Side-chain replacements in a minibinder against a Ruminococcus acetyltransferase

The target was a GCN5-related N-acetyltransferase from Ruminococcus, possibly a single domain of the full protein.

Target sequence: MNSIRLVKANAEKAVLVHRLQREAFMPLYERYRDDETSPALETVSRITERISDSDFLVIYLGDTPMGGVRIRRFENDGEVVRNISPLFIIPQYWDKGIGSEVMKVLFDTYSDADKWTLSTIEEDERNCHFYEKLGFVRTGTSTVINERMTIIGYEKRC

Starting minibinder, 69 residues: MEILEEVAPYIPFLEKHLGIKEDDIKTSEDLYFTTVRVERFLKDNPDLDDESRKGQQRFAIVALNFFST

Folding the sequences together gives this model.
């Protein structure tokens, strides 16, 4: 198995990130029809902004780009909070343990985190189980998006 | 930021109940923590009037487009 590498994107990578993000999220968009919140519908312009204001990392398996992860750092009452929004892997590489490996690399790379936060689709039970298996717990916040989906919050204390 | 223009119509619903004004939201960090406050307020106040609840929910949905993706 080729090793996972996380490489910080610059503005020149915005088109690549856009293609990967669209490919990764299109199946979820088709299922949940979240016209207002779907990462599949993000523009290159919006992704360029995200690249400039955070660590947007491209996920490589060997030399093959296959996904992305965006990490932001916030500080709240002396506590360092690292937020993931989004984490995605294109469907060809699902169910191969890659997401778990990425998360382990992130925990080591951003070891200053007192707490990790993220949001995900409540109805996506496999994805919820994935985060819970990594030690995330629900925060109790939720936002109903439409009749098909609710976005819920997760956190993990370190 | 373009996202600040997108949430602006819903900020009046935050001012009434949370005291949050447009000038309080200038950065993505402000927006992130404001959204957390709104989500917690909605959770903690199930008796909120329908108009305020709907306006605050719209704020959260639009802001989540910025954070979840």
């Amino acid at each position: 198995m080729n090793s996972i590498r996380l490489v910080k994107a610059n503005a020149e990578k915005a088109v690549l990130v856009h293609r990967l993000q669209r490919e990764a999220f299109m199946p979820l968009y088709e299922r949940y029809r979240d016209d207002e919140t779907s990462p599949a519908l993000e523009t290159v312009s919006r992704i360029t902004e995200r690249i400039s204001d955070s660590d947007f990392l491209v996920i490589y398996l060997g030399d093959t780009p296959m996904g992305g992860v965006r990490i932001r750092r916030f500080e709240n009452d002396g506590e360092v909070v690292r937020n993931i929004s989004p984490l995605f892997i294109i469907p060809q590489y699902w169910d191969k343990g890659i997401g778990s490996e990425v998360m382990k690399v992130l925990f080591d790379t951003y070891s200053d985190a007192d707490k990790w936060t993220l949001s995900t689709i409540e109805e996506d039970e496999r994805n919820c189980h994935f985060y819970e298996k990594l030690g995330f717990v629900r925060t109790g916040t939720s936002t109903v998006i439409n009749e098909r989906m609710t976005i819920i919050g997760y956190e993990k204390r370190c | 930021m373009e996202i600040l223009e997108e949430v602006a119509p819903y900020i009046p619903f935050l001012e009434k109940h949370l005291g949050i004004k447009e000038d309080d939201i200038k950065t993505s960090e402000d927006l992130y923590f404001t959204t957390v406050r709104v989500e917690r307020f909605l959770k903690d106040n199930p008796d909120l009037d329908d108009e305020s609840r709907k306006g605050q929910q719209r704020f959260a949905i639009v802001a989540l487009n910025f954070f979840s993706t």

The site combined charged helical residues (R46, E49, R50), an acidic loop region around E36 and E42, and strands carrying R70, R72, F74, T117, T143, I145 and I151. The binder met it mainly through its second and third helices. All structures and binding outcomes here were computational estimates, and none was measured.

1. The first trial replaced F with D at position 66, in binder helix 3, where the phenylalanine's backbone had hydrogen-bonded to target R50. Predicted binding was improved, and this became the working design. In a shifted pose, D66 formed a salt bridge with R50, hydrogen-bonded to target S85 and lay against S85 and P86. A carboxylate probably suited this arginine-rich patch better than a ring, although contacts also changed elsewhere.

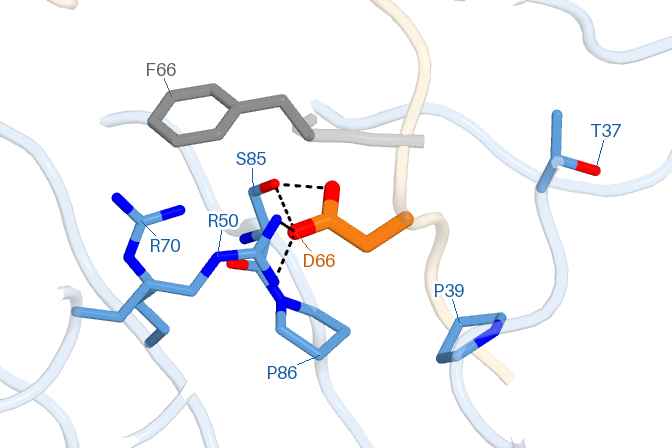
F to D at position 66 near target R50, R70 and S85, with the old binder laid onto the new pose, the old side chain gray, the new one orange and target residues blue. Only one of the repeated predictions is pictured each time, with dashes for its possible hydrogen bonds; the text goes by what most predictions agree on, which may be fewer bonds.

2. Next came F to T at position 33, in helix 2, where the ring had rested on target F74 and N76. The variant was expected to be a much weaker binder. Threonine only grazed N76, the pose moved, and binder Y32 lost its hydrogen bond to target T117. The large ring probably helped seat helix 2 against the strands.

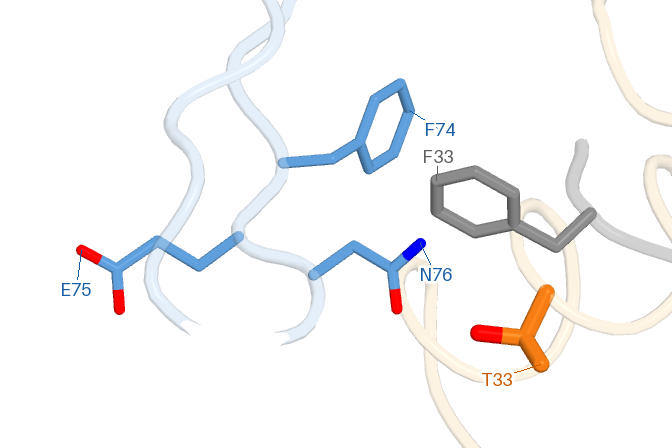
F to T at position 33, with target F74, E75 and N76.

3. Binder Y32, also in helix 2, lay against target F74 and hydrogen-bonded to T117. Replacing Y with W at position 32 was computed to be strongly unfavorable. No reliable binding arrangement emerged. Tryptophan remained aromatic, so its greater bulk or its lack of a hydroxyl may have been responsible.

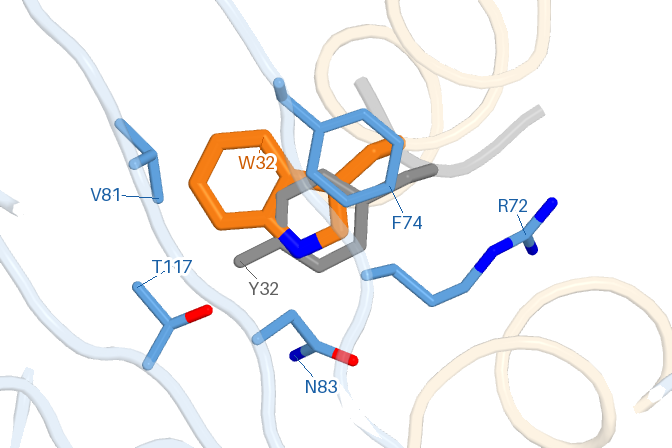
Y to W at position 32, with target F74, V81 and T117.

4. This trial made N to L at position 65, in helix 3, where asparagine had only brushed target T37, E42, R46 and R50. Predicted binding was much weaker, and the binder could not be placed with confidence. A purely hydrophobic side chain was plausibly a poor match for these polar and charged neighbors.

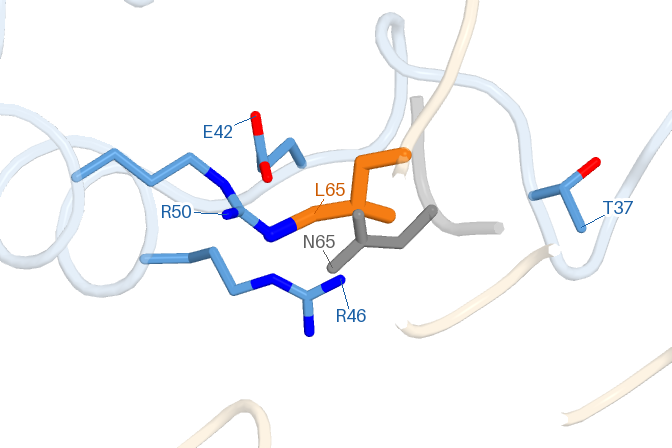
N to L at position 65, among target T37, E42, R46 and R50.

5. The replacement of D with G at position 66 changed the residue that paired with target R50 and hydrogen-bonded to S85. It was predicted to impair binding severely, leaving no dependable pose. Glycine offered no carboxylate, and its flexibility may also have loosened the end of helix 3.

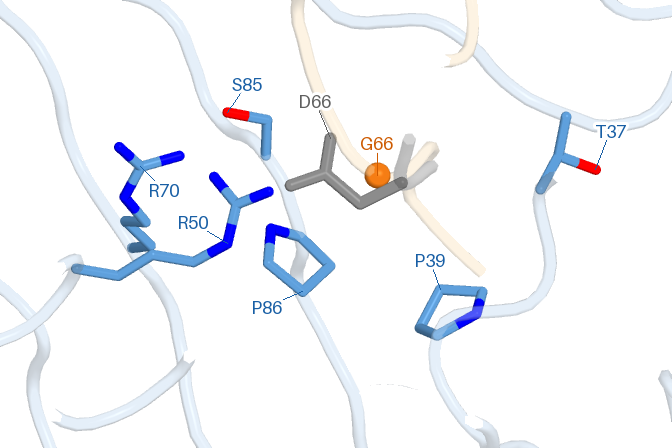
D to G at position 66, with target R50, S85 and P86.

6. Binder L64, in helix 3, sat against target T143 and I151. With L to F at position 64, predicted binding was greatly reduced, and the binder's placement became uncertain. Both side chains were hydrophobic, which suggested a problem of shape, with too little room for a rigid ring.

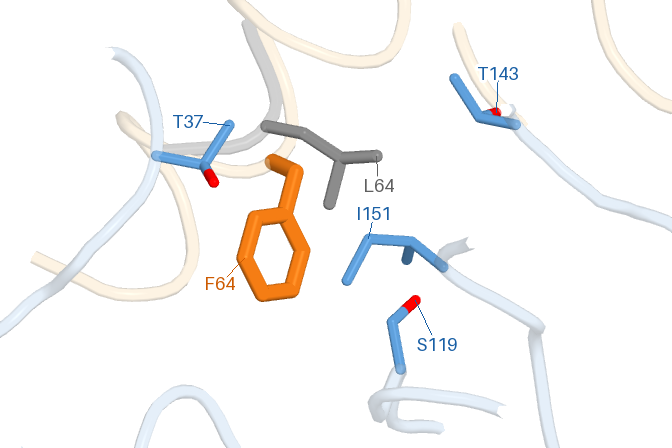
L to F at position 64, beside target T143 and I151.

7. The next replacement was Y to E at position 32, the tyrosine that contacted target F74 and T117. This was computed to be highly unfavorable and gave no trustworthy complex. Glutamate could accept hydrogen bonds, but probably made a poor substitute for a ring beside the nonpolar face of F74.

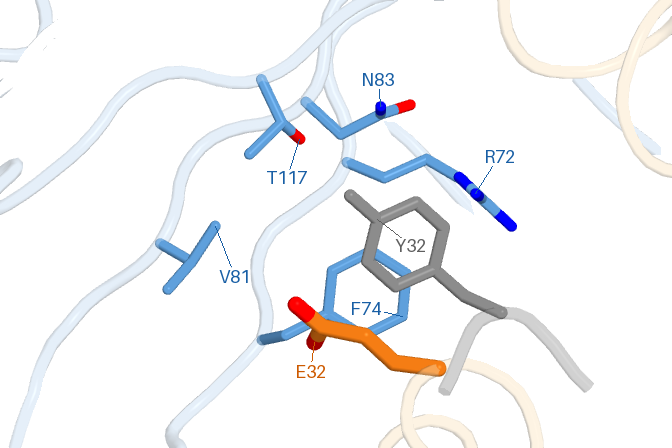
Y to E at position 32, with target R72, F74 and T117.

8. At the binder's N terminus, M to S at position 1 changed a residue that only skimmed target E49 and D53. The variant was expected to be a far weaker binder, with no well-defined pose. The methionine's faint contacts did not explain so large an effect.

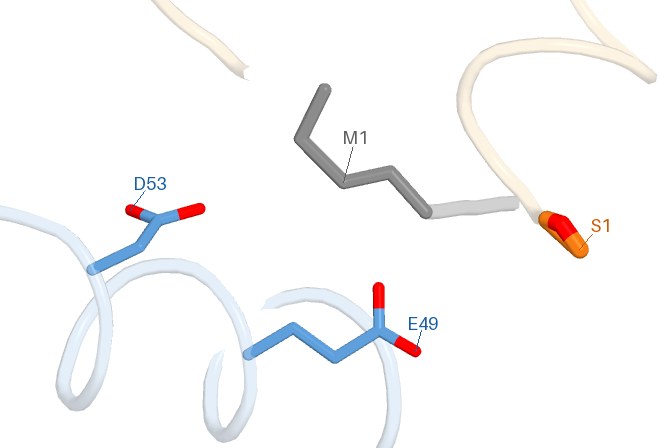
M to S at position 1, near target E49 and D53.

9. With Y to N at position 32, a small neutral amide took the place of the ring on target F74 and the hydroxyl near T117. Predicted binding was sharply reduced, and the docking was unreliable. Taken with the tryptophan and glutamate results, this suggested that the position needed tyrosine's particular combination of shape and hydrogen bonding.

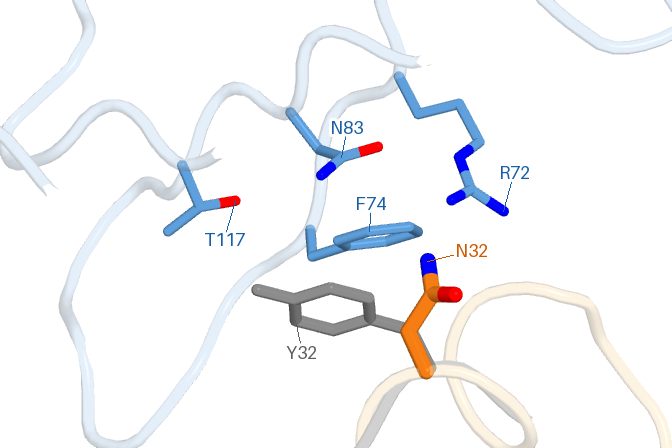
Y to N at position 32 near target F74 and T117, with the variant laid onto the earlier design's pose.

10. Replacing N with M at position 65 put a longer, flexible side chain where asparagine had lightly touched target T37, E42, R46 and R50. This was predicted to impair binding greatly, and no convincing pose was found. As with leucine, the likely difficulty was a nonpolar group in charged surroundings.

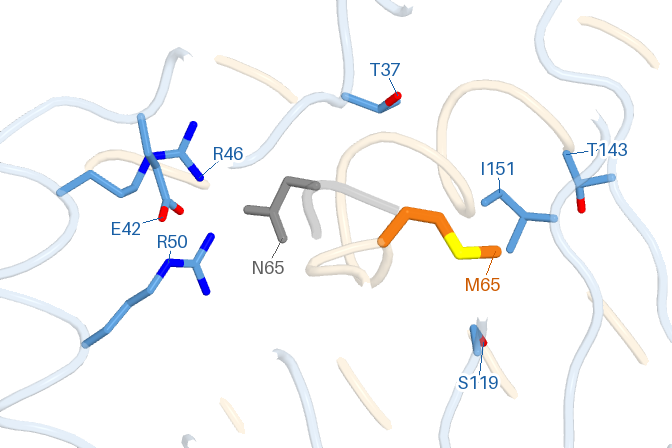
N to M at position 65, with target T37, E42, R46 and R50.

11. Another replacement of that loosely contacting asparagine was N to R at position 65. Predicted binding was much stronger, and R65 joined D66 in the working design. Arginine lay along target E36 and T37, while binder D66 gained a backbone hydrogen bond to target R72. A long, positive side chain probably suited the acidic loop well enough to outweigh the nearby like charge of target R46.

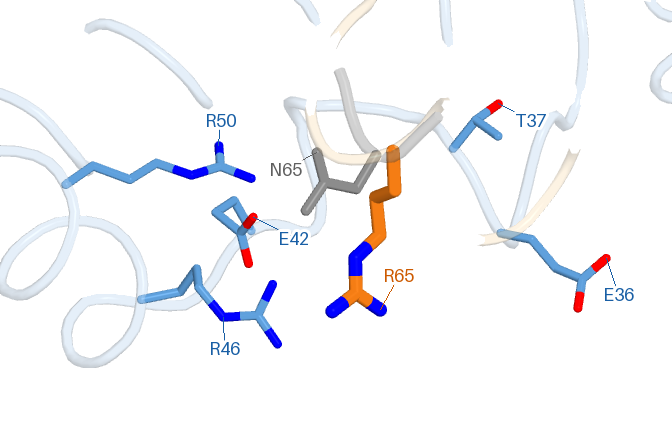
N to R at position 65, with target E36, T37, E42 and R46.

12. Binder E2, in helix 1, formed a salt bridge with target R46 but also sat near the like-charged E49. After E to N at position 2, predicted binding was essentially unchanged, and E2 was retained. Asparagine made no lasting target contact, while the backbone of binder M1 gained a hydrogen bond to R46. Losing an attraction and a repulsion together may have roughly balanced out.

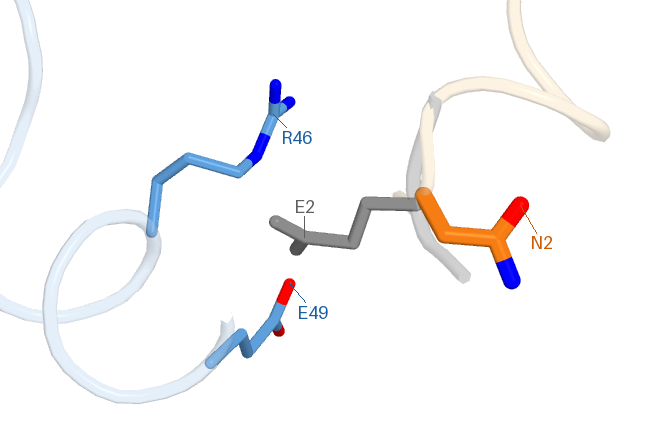
E to N at position 2, beside target R46 and E49.

13. At the end of helix 3, F to W at position 67 enlarged a ring that had rested on target R72 and F74. The replacement was computed to be unfavorable. Tryptophan made only marginal contact with target S119, and binder D66 lost its salt bridge to target R70 and its backbone hydrogen bond to R72. The larger ring apparently could not occupy phenylalanine's place.

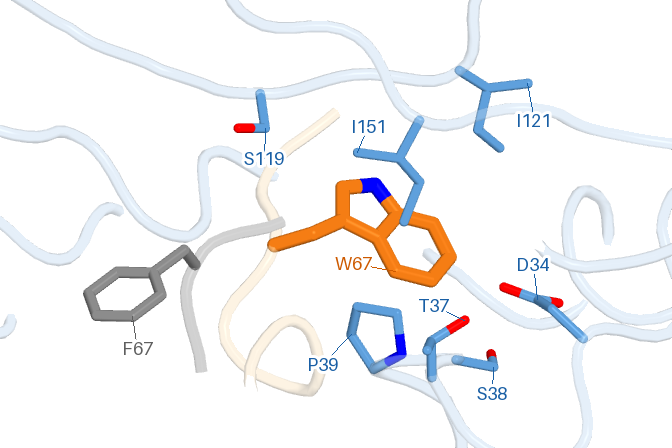
F to W at position 67, with target T37, P39, S119 and I151.

14. The replacement of F with R at position 67 exchanged that same ring on target R72 and F74 for a positive side chain. Predicted binding was weaker. Arginine merely brushed target R72, S85 and S119, and binder D66 lost its salt bridge to target R50. Lost ring packing could account for both results here, perhaps with added repulsion from R72 in this case.

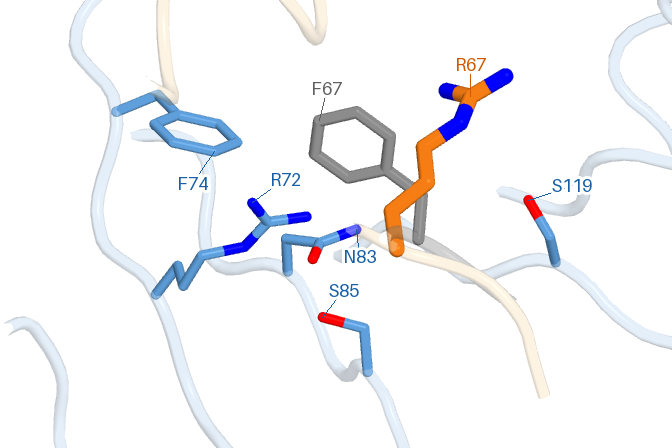
F to R at position 67, with target R72, F74, S85 and S119.

15. Binder I61, in helix 3, leaned on target E36 and I145. Replacing I with S at position 61 was predicted to impair binding. Serine kept only glancing contact with target E36, T37, T143 and I145, probably because it was too small to fill the space between loop and strand.

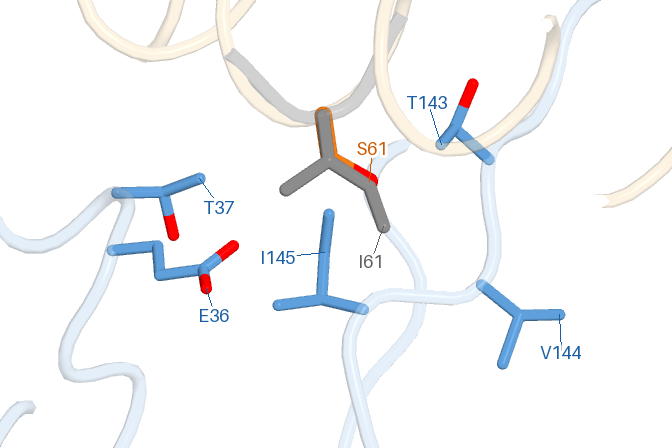
I to S at position 61, with target E36, T143 and I145.

16. In the binder's C-terminal loop, S to I at position 68 changed a residue that scarcely reached target T37, P39, S85, P86, S119 and I151. The variant was expected to be a stronger binder and became the working design. Isoleucine settled against T37, P39 and I151, likely covering nonpolar surface that serine had left open.

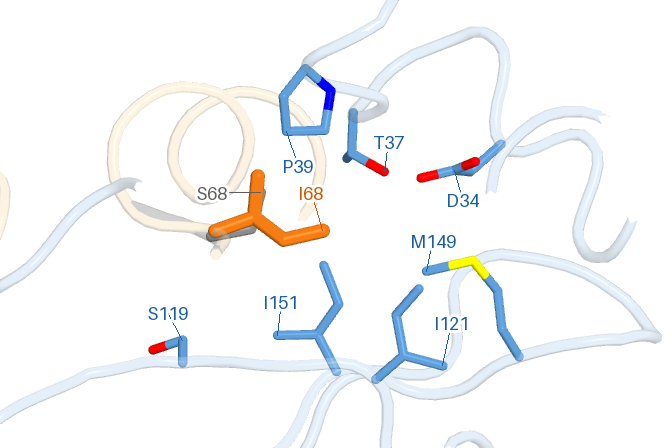
S to I at position 68, with target T37, P39 and I151.

17. With E to Y at position 2, an aromatic residue replaced the glutamate that paired with target R46 and lay near E49. Predicted binding stayed about the same, so the working design kept E2. Tyrosine rested against both R46 and E49, and this packing, with the relief of charge repulsion, may have offset the missing salt bridge.

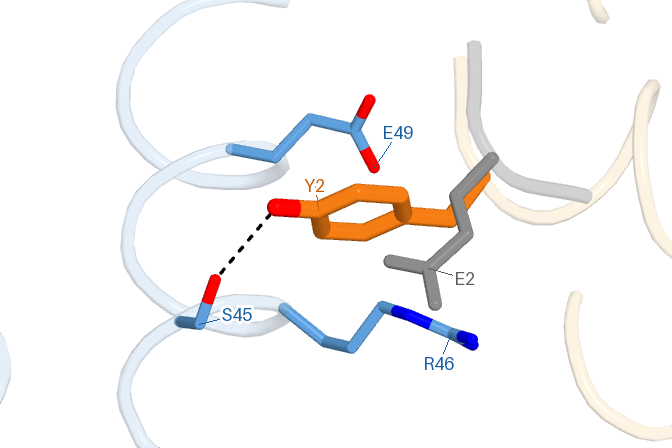
E to Y at position 2, near target S45, R46 and E49.

18. Replacing I with T at position 68 put a smaller, more polar branched residue where isoleucine had contacted target T37, P39 and I151. Predicted binding was reduced. Threonine retained only the packing against I151, and binder T69 lost its hydrogen bond to the target L87 backbone and its contact with L118. As the comparison with serine had suggested, nonpolar bulk seemed to hold the tail in place.

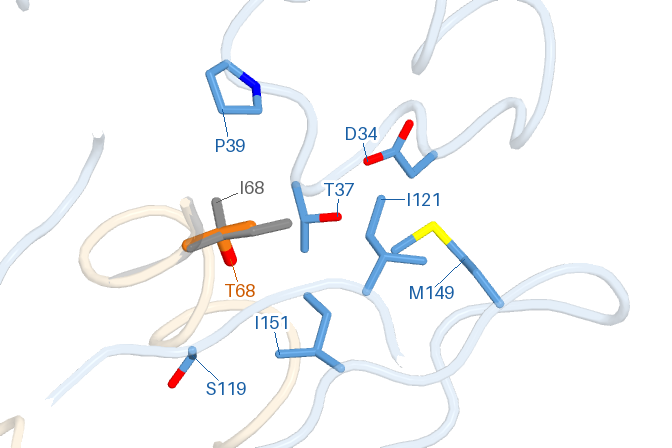
I to T at position 68, with target T37, P39 and I151.

The best design overall carried F to D at position 66, N to R at position 65 and S to I at position 68. It was expected to be a much stronger binder than the start, and its interface was modelled with confidence.

Final sequence: MEILEEVAPYIPFLEKHLGIKEDDIKTSEDLYFTTVRVERFLKDNPDLDDESRKGQQRFAIVALRDFIT

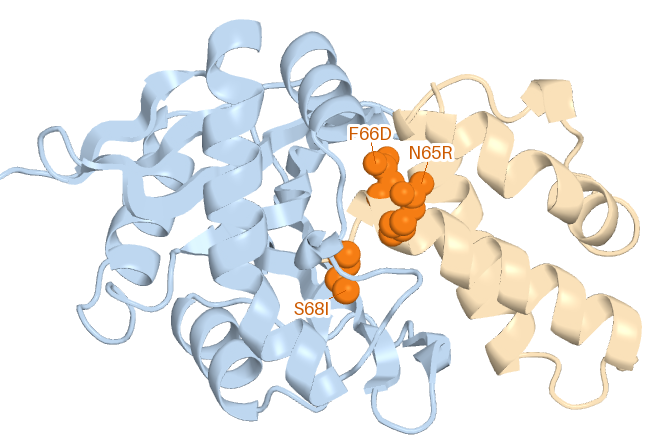
The whole final complex, with the target pale blue, the binder pale orange and the side chains that differ from the start as orange spheres.

The predictions favored a close chemical match along binder helix 3 and its tail. Position 65 did best with arginine, which formed a salt bridge with target E42 in the final model, and position 66 with aspartate, which paired with target R50, R70 and R72. Around these charges, the preference was for nonpolar side chains of the proper size: binder I61 on target I145, L64 on T143 and I151, F67 on R72 and F74, and I68 on T37, P39 and I151. In helix 2, the predictions favored keeping Y32 and F33 against target F74, with the tyrosine hydrogen-bonded to T117. Binder position 2 accepted glutamate, asparagine or tyrosine about equally.

The choices to avoid, by the same predictions, were bulkier aromatics at binder positions 32, 64 and 67, smaller polar residues at 32, 33, 61 and 68, nonpolar residues at 65, glycine or phenylalanine at 66, and arginine at 67. Methionine was also preferred to serine at position 1, for reasons the contacts did not reveal.